A tryptophan on a surface loop, with leucines nearby, offers a binder a broad nonpolar patch in a site otherwise rich in charged and polar groups. It belongs to our target, a YdcF family protein from Catalimonadaceae, possibly a single domain of it.

Target sequence: MMNQEEAIQTIWNFHHMKHELQPSDAILVLGSHDTRVAERAADLWHQGMGEWLILSGGLGRLTEGLWETSEADLFREIAIERGVNEEKILVENRSTNTGENMSFTQKLLQEKGLSNLQSFIVVQKPYMERRAYATFKKHWPDKTCYITSPQLTFEQYCHSNDAEINPNAVINLMVGDLQRLWVYAERGFQIHQDIPENVREAYDTLVEAGYTHHLT

Starting minibinder, 71 residues: SMVAIQKRVMALLQALAPEFATPEAAKESAGEDVEVDPDTIGLSEEKVEEIKAKARARLEQLQREDAARRQ

Backbone model:
Amino acid sequence: MMNQEEAIQTIWNFHHMKHELQPSDAILVLGSHDTRVAERAADLWHQGMGEWLILSGGLGRLTEGLWETSEADLFREIAIERGVNEEKILVENRSTNTGENMSFTQKLLQEKGLSNLQSFIVVQKPYMERRAYATFKKHWPDKTCYITSPQLTFEQYCHSNDAEINPNAVINLMVGDLQRLWVYAERGFQIHQDIPENVREAYDTLVEAGYTHHLT
Amino acid sequence: SMVAIQKRVMALLQALAPEFATPEAAKESAGEDVEVDPDTIGLSEEKVEEIKAKARARLEQLQREDAARRQ
Repeated sequence: MMNQEEAIQTIWNFHHMKHELQPSDAILVLGSHDTRVAERAADLWHQGMGEWLILSGGLGRLTEGLWETSEADLFREIAIERGVNEEKILVENRSTNTGENMSFTQKLLQEKGLSNLQSFIVVQKPYMERRAYATFKKHWPDKTCYITSPQLTFEQYCHSNDAEINPNAVINLMVGDLQRLWVYAERGFQIHQDIPENVREAYDTLVEAGYTHHLT
Repeated sequence: SMVAIQKRVMALLQALAPEFATPEAAKESAGEDVEVDPDTIGLSEEKVEEIKAKARARLEQLQREDAARRQ
């Protein structure tokens, strides 16, 4: 049985799909508390990786009552501060989950006369790359998806400008998000993805160690 | 600026409840009844309010500091 440090790194690395990004029709950014996602997306836009920057995410449960700004609207302001042309930004600000990110974005693109966009770079948190990809392909099986995230080691991810994220919380999250790759596929939320034997062994190791707080 | 303040409060929220920001996936919606599987760790309403109170206190602190710099 592998040790816990090996298991952590195995699952962290597995969550990264390591897509070779290609210039695409749009960059689609999925909202969260992690504003580094918006910074990554702005950098990709400046590299010419997409004409449109599409930001998707509604009000967060923890920010409701603090301000009226949705996750997508905050990410928009971050992108503008980083020099993204505001005429190239589209905002979907009502979604509350990954499936709604996809379906509400589809409706927005239809309203804007952009239903024919075919290729997307999707930006999400590192340990959610595989889930975001699987959900995208469930909703848009015929569109191209290159998935990416802020490209950080596990240790770098746990540090932020204003606070450190408890590493145990991140471990619980990536173990739970790994479990969702088969649980949500069985429930029809996502496409199926194969789980290599060593990744399953890493999962079992961390579950046996008590990292079960994000299991469904 | 308000954006800079919001970024710092979001960083606090990520540190206090990183699991809570994970969105849910939903089944294809073409007319089917779908049980939506919650994506979150089941934070109690009591814990949610505790976290929100910390975030509000931090927001107010940062707004006061920003106002003091503008004088």

All structures and effects here come from computational prediction, and none has been checked by experiment.

The binder's first and third helices meet that tryptophan, Trp67, and the target's Leu62. Between these helices lie a short second helix and a long loop. Each variant makes one edit to the reference, meaning the best design so far.

## Gln6Met

What happens when Gln6, in the binder's first helix, becomes methionine?

Prediction: Gln6Met is expected to help, and this variant becomes the reference. Glutamine lies against the target's Trp67 and Leu74 and hydrogen-bonds to Thr69. Methionine gives up the bond but rests against all three, so a flexible nonpolar chain probably suits this patch better than an amide.

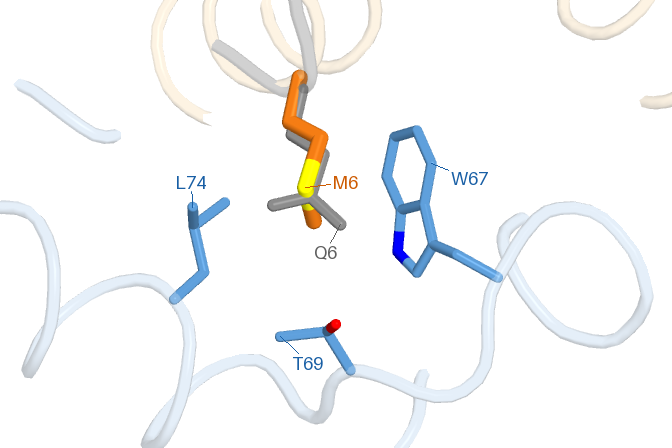
Gln6Met, with the old side chain in gray, the new one in orange and the target's Trp67, Thr69 and Leu74 in blue. Here and below, any dashes link polar atoms that lie close in one sampled model; the text follows the consensus of the predictions, so the two can differ.

## Ala68Glu

Does a negative charge near the end of the third helix matter?

Prediction: With Ala68Glu, predicted binding is essentially unchanged, and the reference stays. The binder shifts its position, but neither side chain makes lasting contact with the target, which may explain the indifference.

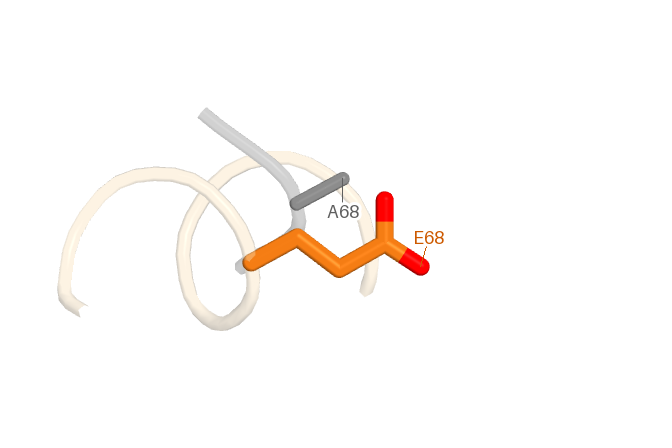
Ala68Glu, with no target residue near enough to draw.

## Val3Pro

How does proline fare in place of Val3, early in the first helix?

Prediction: Val3Pro brings a large predicted loss and is dropped. Valine leans on the target's Glu77 and Glu81, whereas proline reaches only Glu77. Proline also restricts the backbone and may alter how the helix begins.

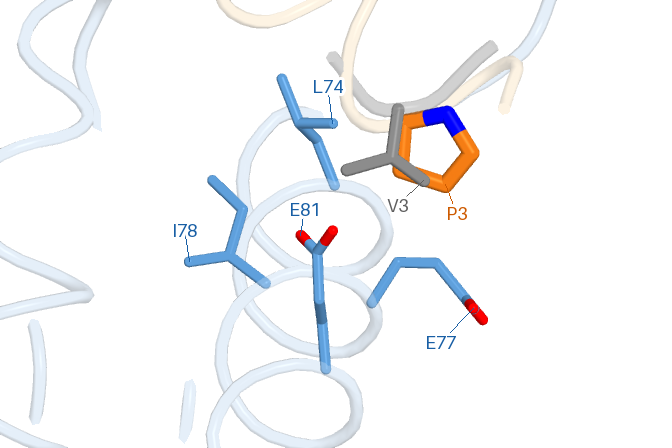
Val3Pro beside the target's Leu74, Glu77, Ile78 and Glu81.

## Gly31Val

What if Gly31, in the binder's long loop, acquires a branched side chain?

Prediction: Gly31Val is expected to hurt badly, so glycine stays. Glycine has no stable target contact, and the variant cannot be placed reliably on the target, so contacts offer no explanation. Perhaps the loop needs backbone angles that valine cannot easily adopt.

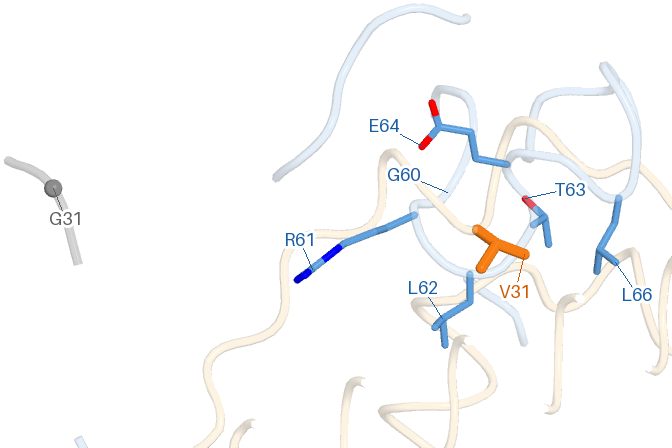
Gly31Val laid onto the earlier design's pose, with the target's Gly60 through Glu64 and Leu66.

## Ala11Ser

What does a hydroxyl do at position 11 of the first helix?

Prediction: Ala11Ser leaves the modelled interaction about as strong as before and is not kept. Alanine touches the target's Ser160, while serine hydrogen-bonds to Asn161. The binder's Glu35 also gains a bond to the backbone of the target's Gly99. Such bonds may only repay the cost of taking polar groups out of water.

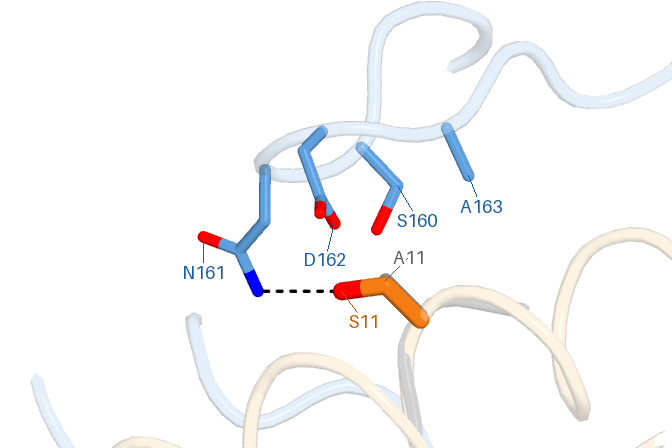
Ala11Ser near the target's Ser160, Asn161, Asp162 and Ala163.

## Val34Glu

What follows from trading the long loop's Val34 for glutamate?

Prediction: Val34Glu is predicted to boost binding greatly and joins Gln6Met in the reference. Valine grazes the target's Asn97 and Phe189, and glutamate only Phe189, so direct contact explains little. Elsewhere, the binder's Glu19 gains a hydrogen bond to the target's Asn166, while the binder's Ala26 and Asp39 settle against the target's His214 and Ser32, respectively. A water-loving side chain here may favor a loop arrangement that seats other residues better.

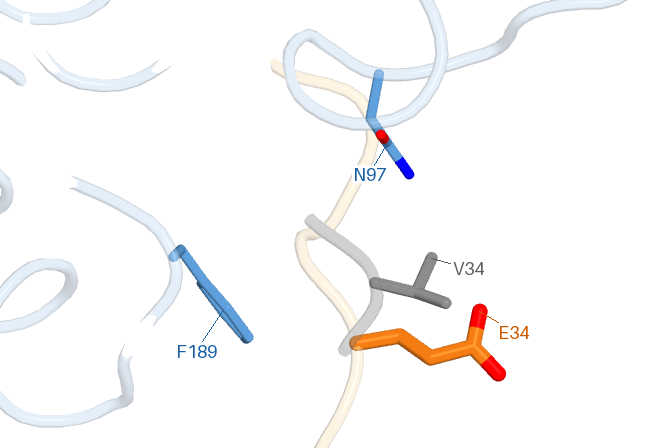
Val34Glu with the target's Asn97 and Phe189.

## Leu59Phe

How does an aromatic ring compare with Leu59 in the third helix?

Prediction: Leu59Phe makes no clear difference to predicted binding, and leucine stays. Both side chains lie against the target's Leu66 and Trp67, suggesting that either provides enough nonpolar surface. Some contacts elsewhere disappear, including a hydrogen bond from the binder's Thr40 to the target's Arg61, without evident net cost.

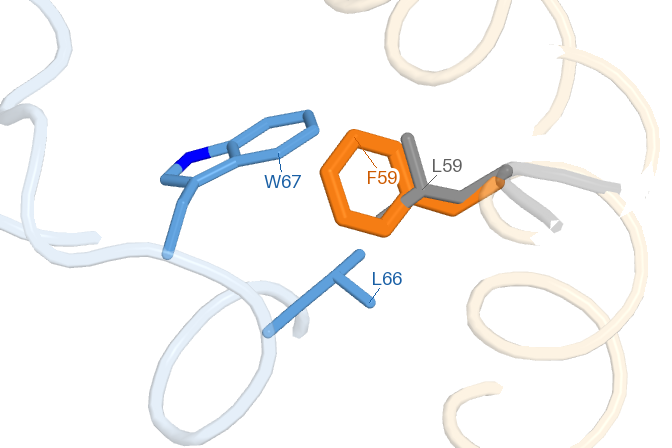
Leu59Phe beside the target's Leu66 and Trp67.

## Lys52Tyr

And if tyrosine replaces Lys52 in the same helix?

Prediction: The modelled interaction gets much weaker with Lys52Tyr, which is discarded. Lysine lies along the target's Leu62 and hydrogen-bonds to the backbone of Glu64. Tyrosine instead bonds to the target's Gly65 backbone and contacts Gly65 and Leu66. The binder shifts, and its Met10 loses the target's Thr35 and Thr63. The rigid ring probably cannot follow lysine's path along this loop.

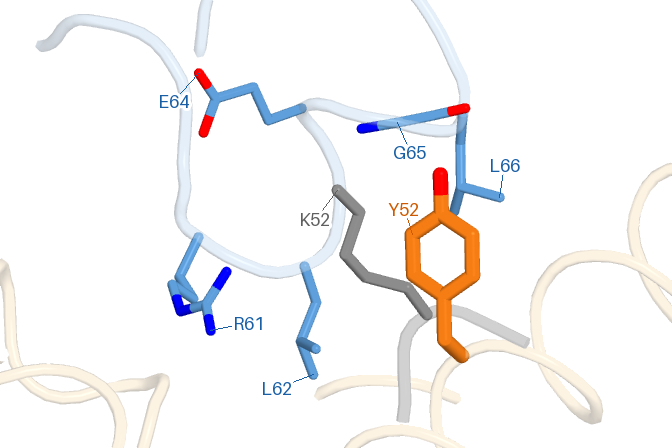
Lys52Tyr with the target's Arg61, Leu62, Glu64, Gly65 and Leu66.

## Ile41Tyr

What does tyrosine do in place of Ile41, in the long loop?

Prediction: Ile41Tyr is predicted to diminish binding sharply, so the reference stands. Isoleucine fits against the target's Arg180 and His214, but tyrosine keeps only His214. The binder moves and its Glu19 loses the target's Asn166, suggesting that the ring is awkward to accommodate.

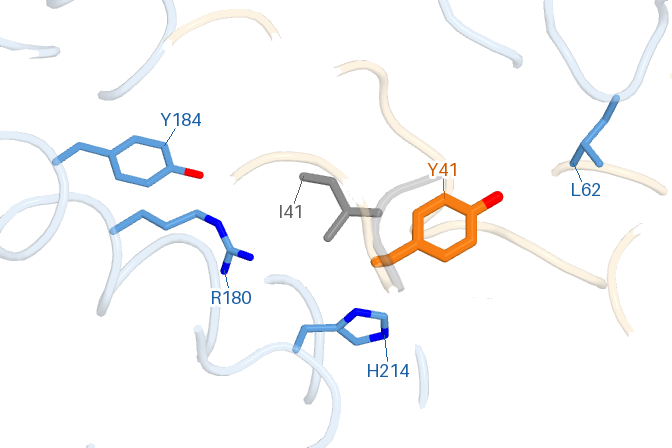
Ile41Tyr among the target's Leu62, Arg180, Tyr184 and His214.

## Asp39Leu

What comes of making the loop's Asp39 a nonpolar leucine?

Prediction: Predicted binding stays roughly level with Asp39Leu, which is not adopted. Aspartate contacts the target's Ser32 and His33 and forms a salt bridge with Lys125, but sits near the like-charged Glu71. Leucine contacts the target's His33 and Leu173, while the binder's Asp37 takes over the salt bridge. These exchanges may cancel out.

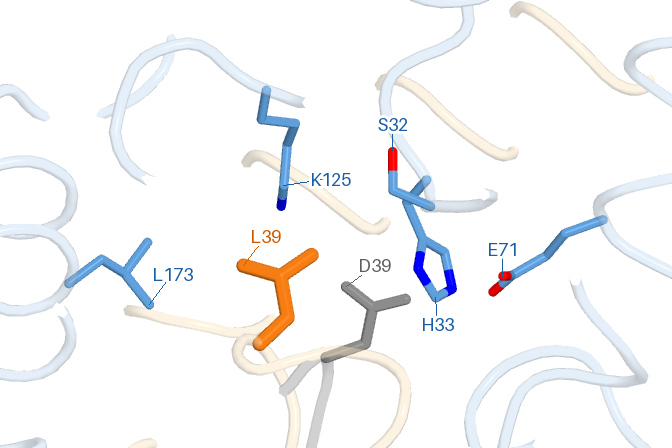
Asp39Leu with the target's Ser32, His33, Glu71, Lys125 and Leu173.

## Arg56Trp

How does the third helix respond to tryptophan in place of Arg56?

Prediction: Arg56Trp gives a large predicted loss and is set aside. Both side chains touch the target's Leu66, but only arginine hydrogen-bonds to the backbone of Gly65. Distant contacts also vanish, including the binder's Ala26 with the target's His214. Arginine's long reach and polar tip plausibly help hold the helix in place.

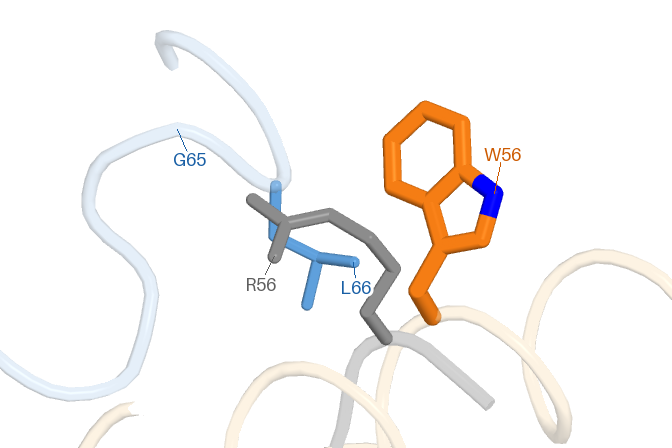
Arg56Trp next to the target's Gly65 and Leu66.

## Ala55Pro

What if the neighboring Ala55 becomes proline?

Prediction: Predicted binding is greatly reduced by Ala55Pro, and alanine stays. Either residue only brushes the target's Leu66, yet the binder shifts, and its Ala11, Ala15 and Ala26 lose contacts. Proline lacks the backbone hydrogen needed within a helix, so distortion is a likely cause. New backbone bonds to the target's Arg61 apparently do not compensate.

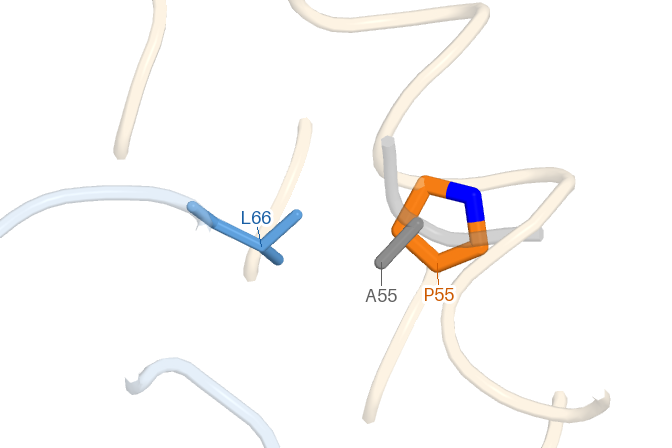
Ala55Pro near the target's Leu66.

## Ala26Leu

What is the effect of enlarging Ala26, in the second helix, to leucine?

Prediction: Ala26Leu is expected to hurt greatly and is not carried forward. Alanine nestles against the target's His214, whereas leucine finds no lasting partner. The binder's Pro38, Ile41 and Leu43 also lose contacts, so the added bulk may disturb the long loop.

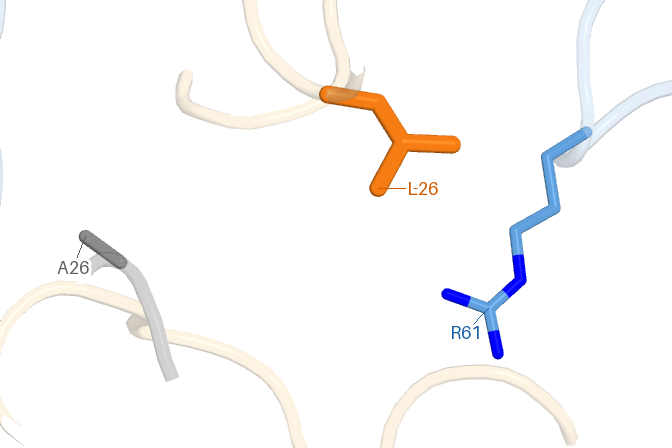
Ala26Leu, with the old binder laid onto the new pose and the target's Arg61 drawn.

## Glu45His

How does histidine compare with Glu45, early in the third helix?

Prediction: The modelled interaction gets weaker with Glu45His, so glutamate remains. In the reference, glutamate only skims the target's Arg61, and histidine holds no steady contact. The binder's Gln14 and Glu19 lose hydrogen bonds to the target's Asp34 and Asn166, hinting at an indirect effect.

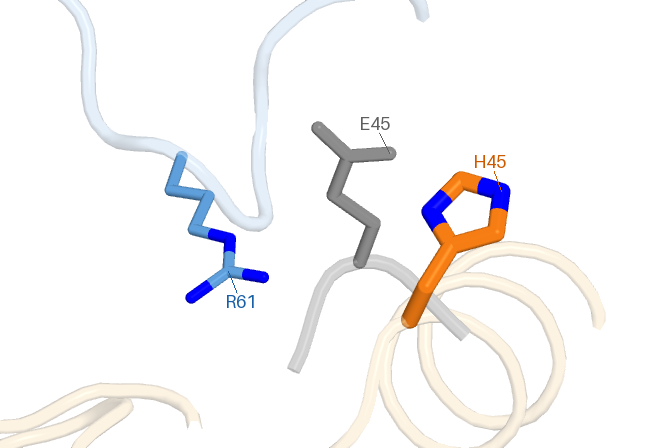
Glu45His with the target's Arg61.

## Glu45Met

What about methionine at the same position?

Prediction: Glu45Met leaves predicted binding about unchanged, and the reference holds. Methionine skims the target's Arg61 as glutamate does, and the binder's Ala26 gains a backbone hydrogen bond to the target's Thr216. Lost charge alone therefore seems not to explain histidine's result; a long, flexible chain may matter more.

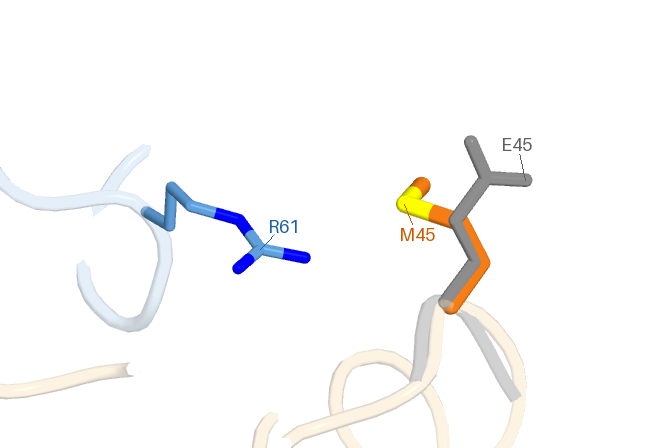
Glu45Met with the target's Arg61.

## Val36Gly

What happens when the long loop's Val36 loses its side chain?

Prediction: Val36Gly brings a predicted gain and enters the reference. Valine makes only glancing contact with the target's Asn97 and Tyr184, while glycine hydrogen-bonds to Tyr184 through its backbone. Glycine's freedom probably lets the loop turn to make that bond, outweighing contacts lost at the binder's Met10 and Ala11.

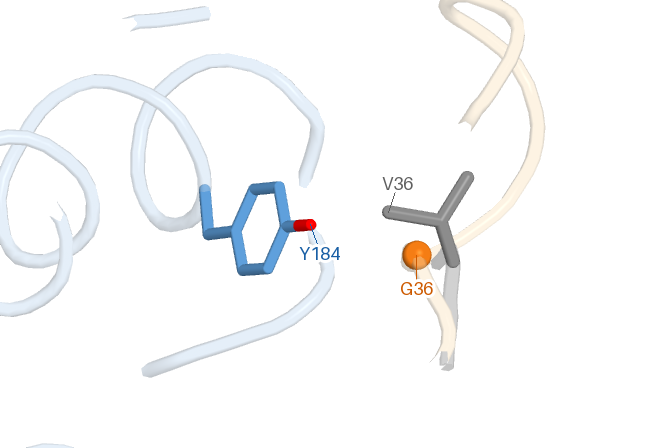
Val36Gly beside the target's Tyr184.

## What this target wants

The best design overall is Gln6Met+Val34Glu+Val36Gly, with a confidently modelled interface and predicted binding much improved over the start.

Final sequence: SMVAIMKRVMALLQALAPEFATPEAAKESAGEDEEGDPDTIGLSEEKVEEIKAKARARLEQLQREDAARRQ

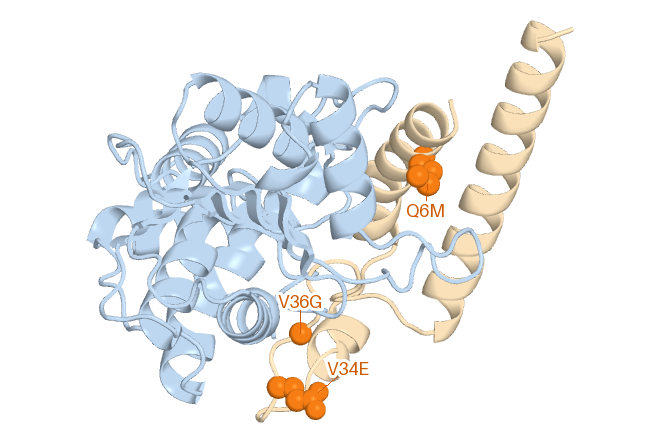
The whole final complex, with the target pale blue, the binder pale orange and the side chains that differ from the start as orange spheres.

The predictions favor nonpolar cover for the target's Trp67, Leu74 and Leu62, supplied by the binder's Met6, Val9, Met10, Leu13, Val48, Ile51 and Leu59. Methionine is preferred to glutamine at position 6, and phenylalanine is tolerated at 59. Around this patch, the binder's Lys7 pairs with the target's Glu39, Arg8 and Arg58 with the target's Asp162, and Glu35 with the target's Arg131, while the binder's Gln14 adds hydrogen bonds. No variant tests those polar positions.

In the third helix, the predictions favor Lys52 and Arg56, long hydrogen-bond donors that reach the target's loop backbone, and glutamate or methionine over histidine at 45. In the binder's long loop, they favor glycine at 31 and 36, glutamate at 34 and isoleucine at 41, with aspartate or leucine acceptable at 39. Small alanine suits position 26.

They argue against proline at binder positions 3 and 55, bulk at 26 and 31, and the large aromatics tried at 41, 52 and 56. Even loop residues that hardly meet the target deserve care, since they appear to govern how the rest of the binder sits.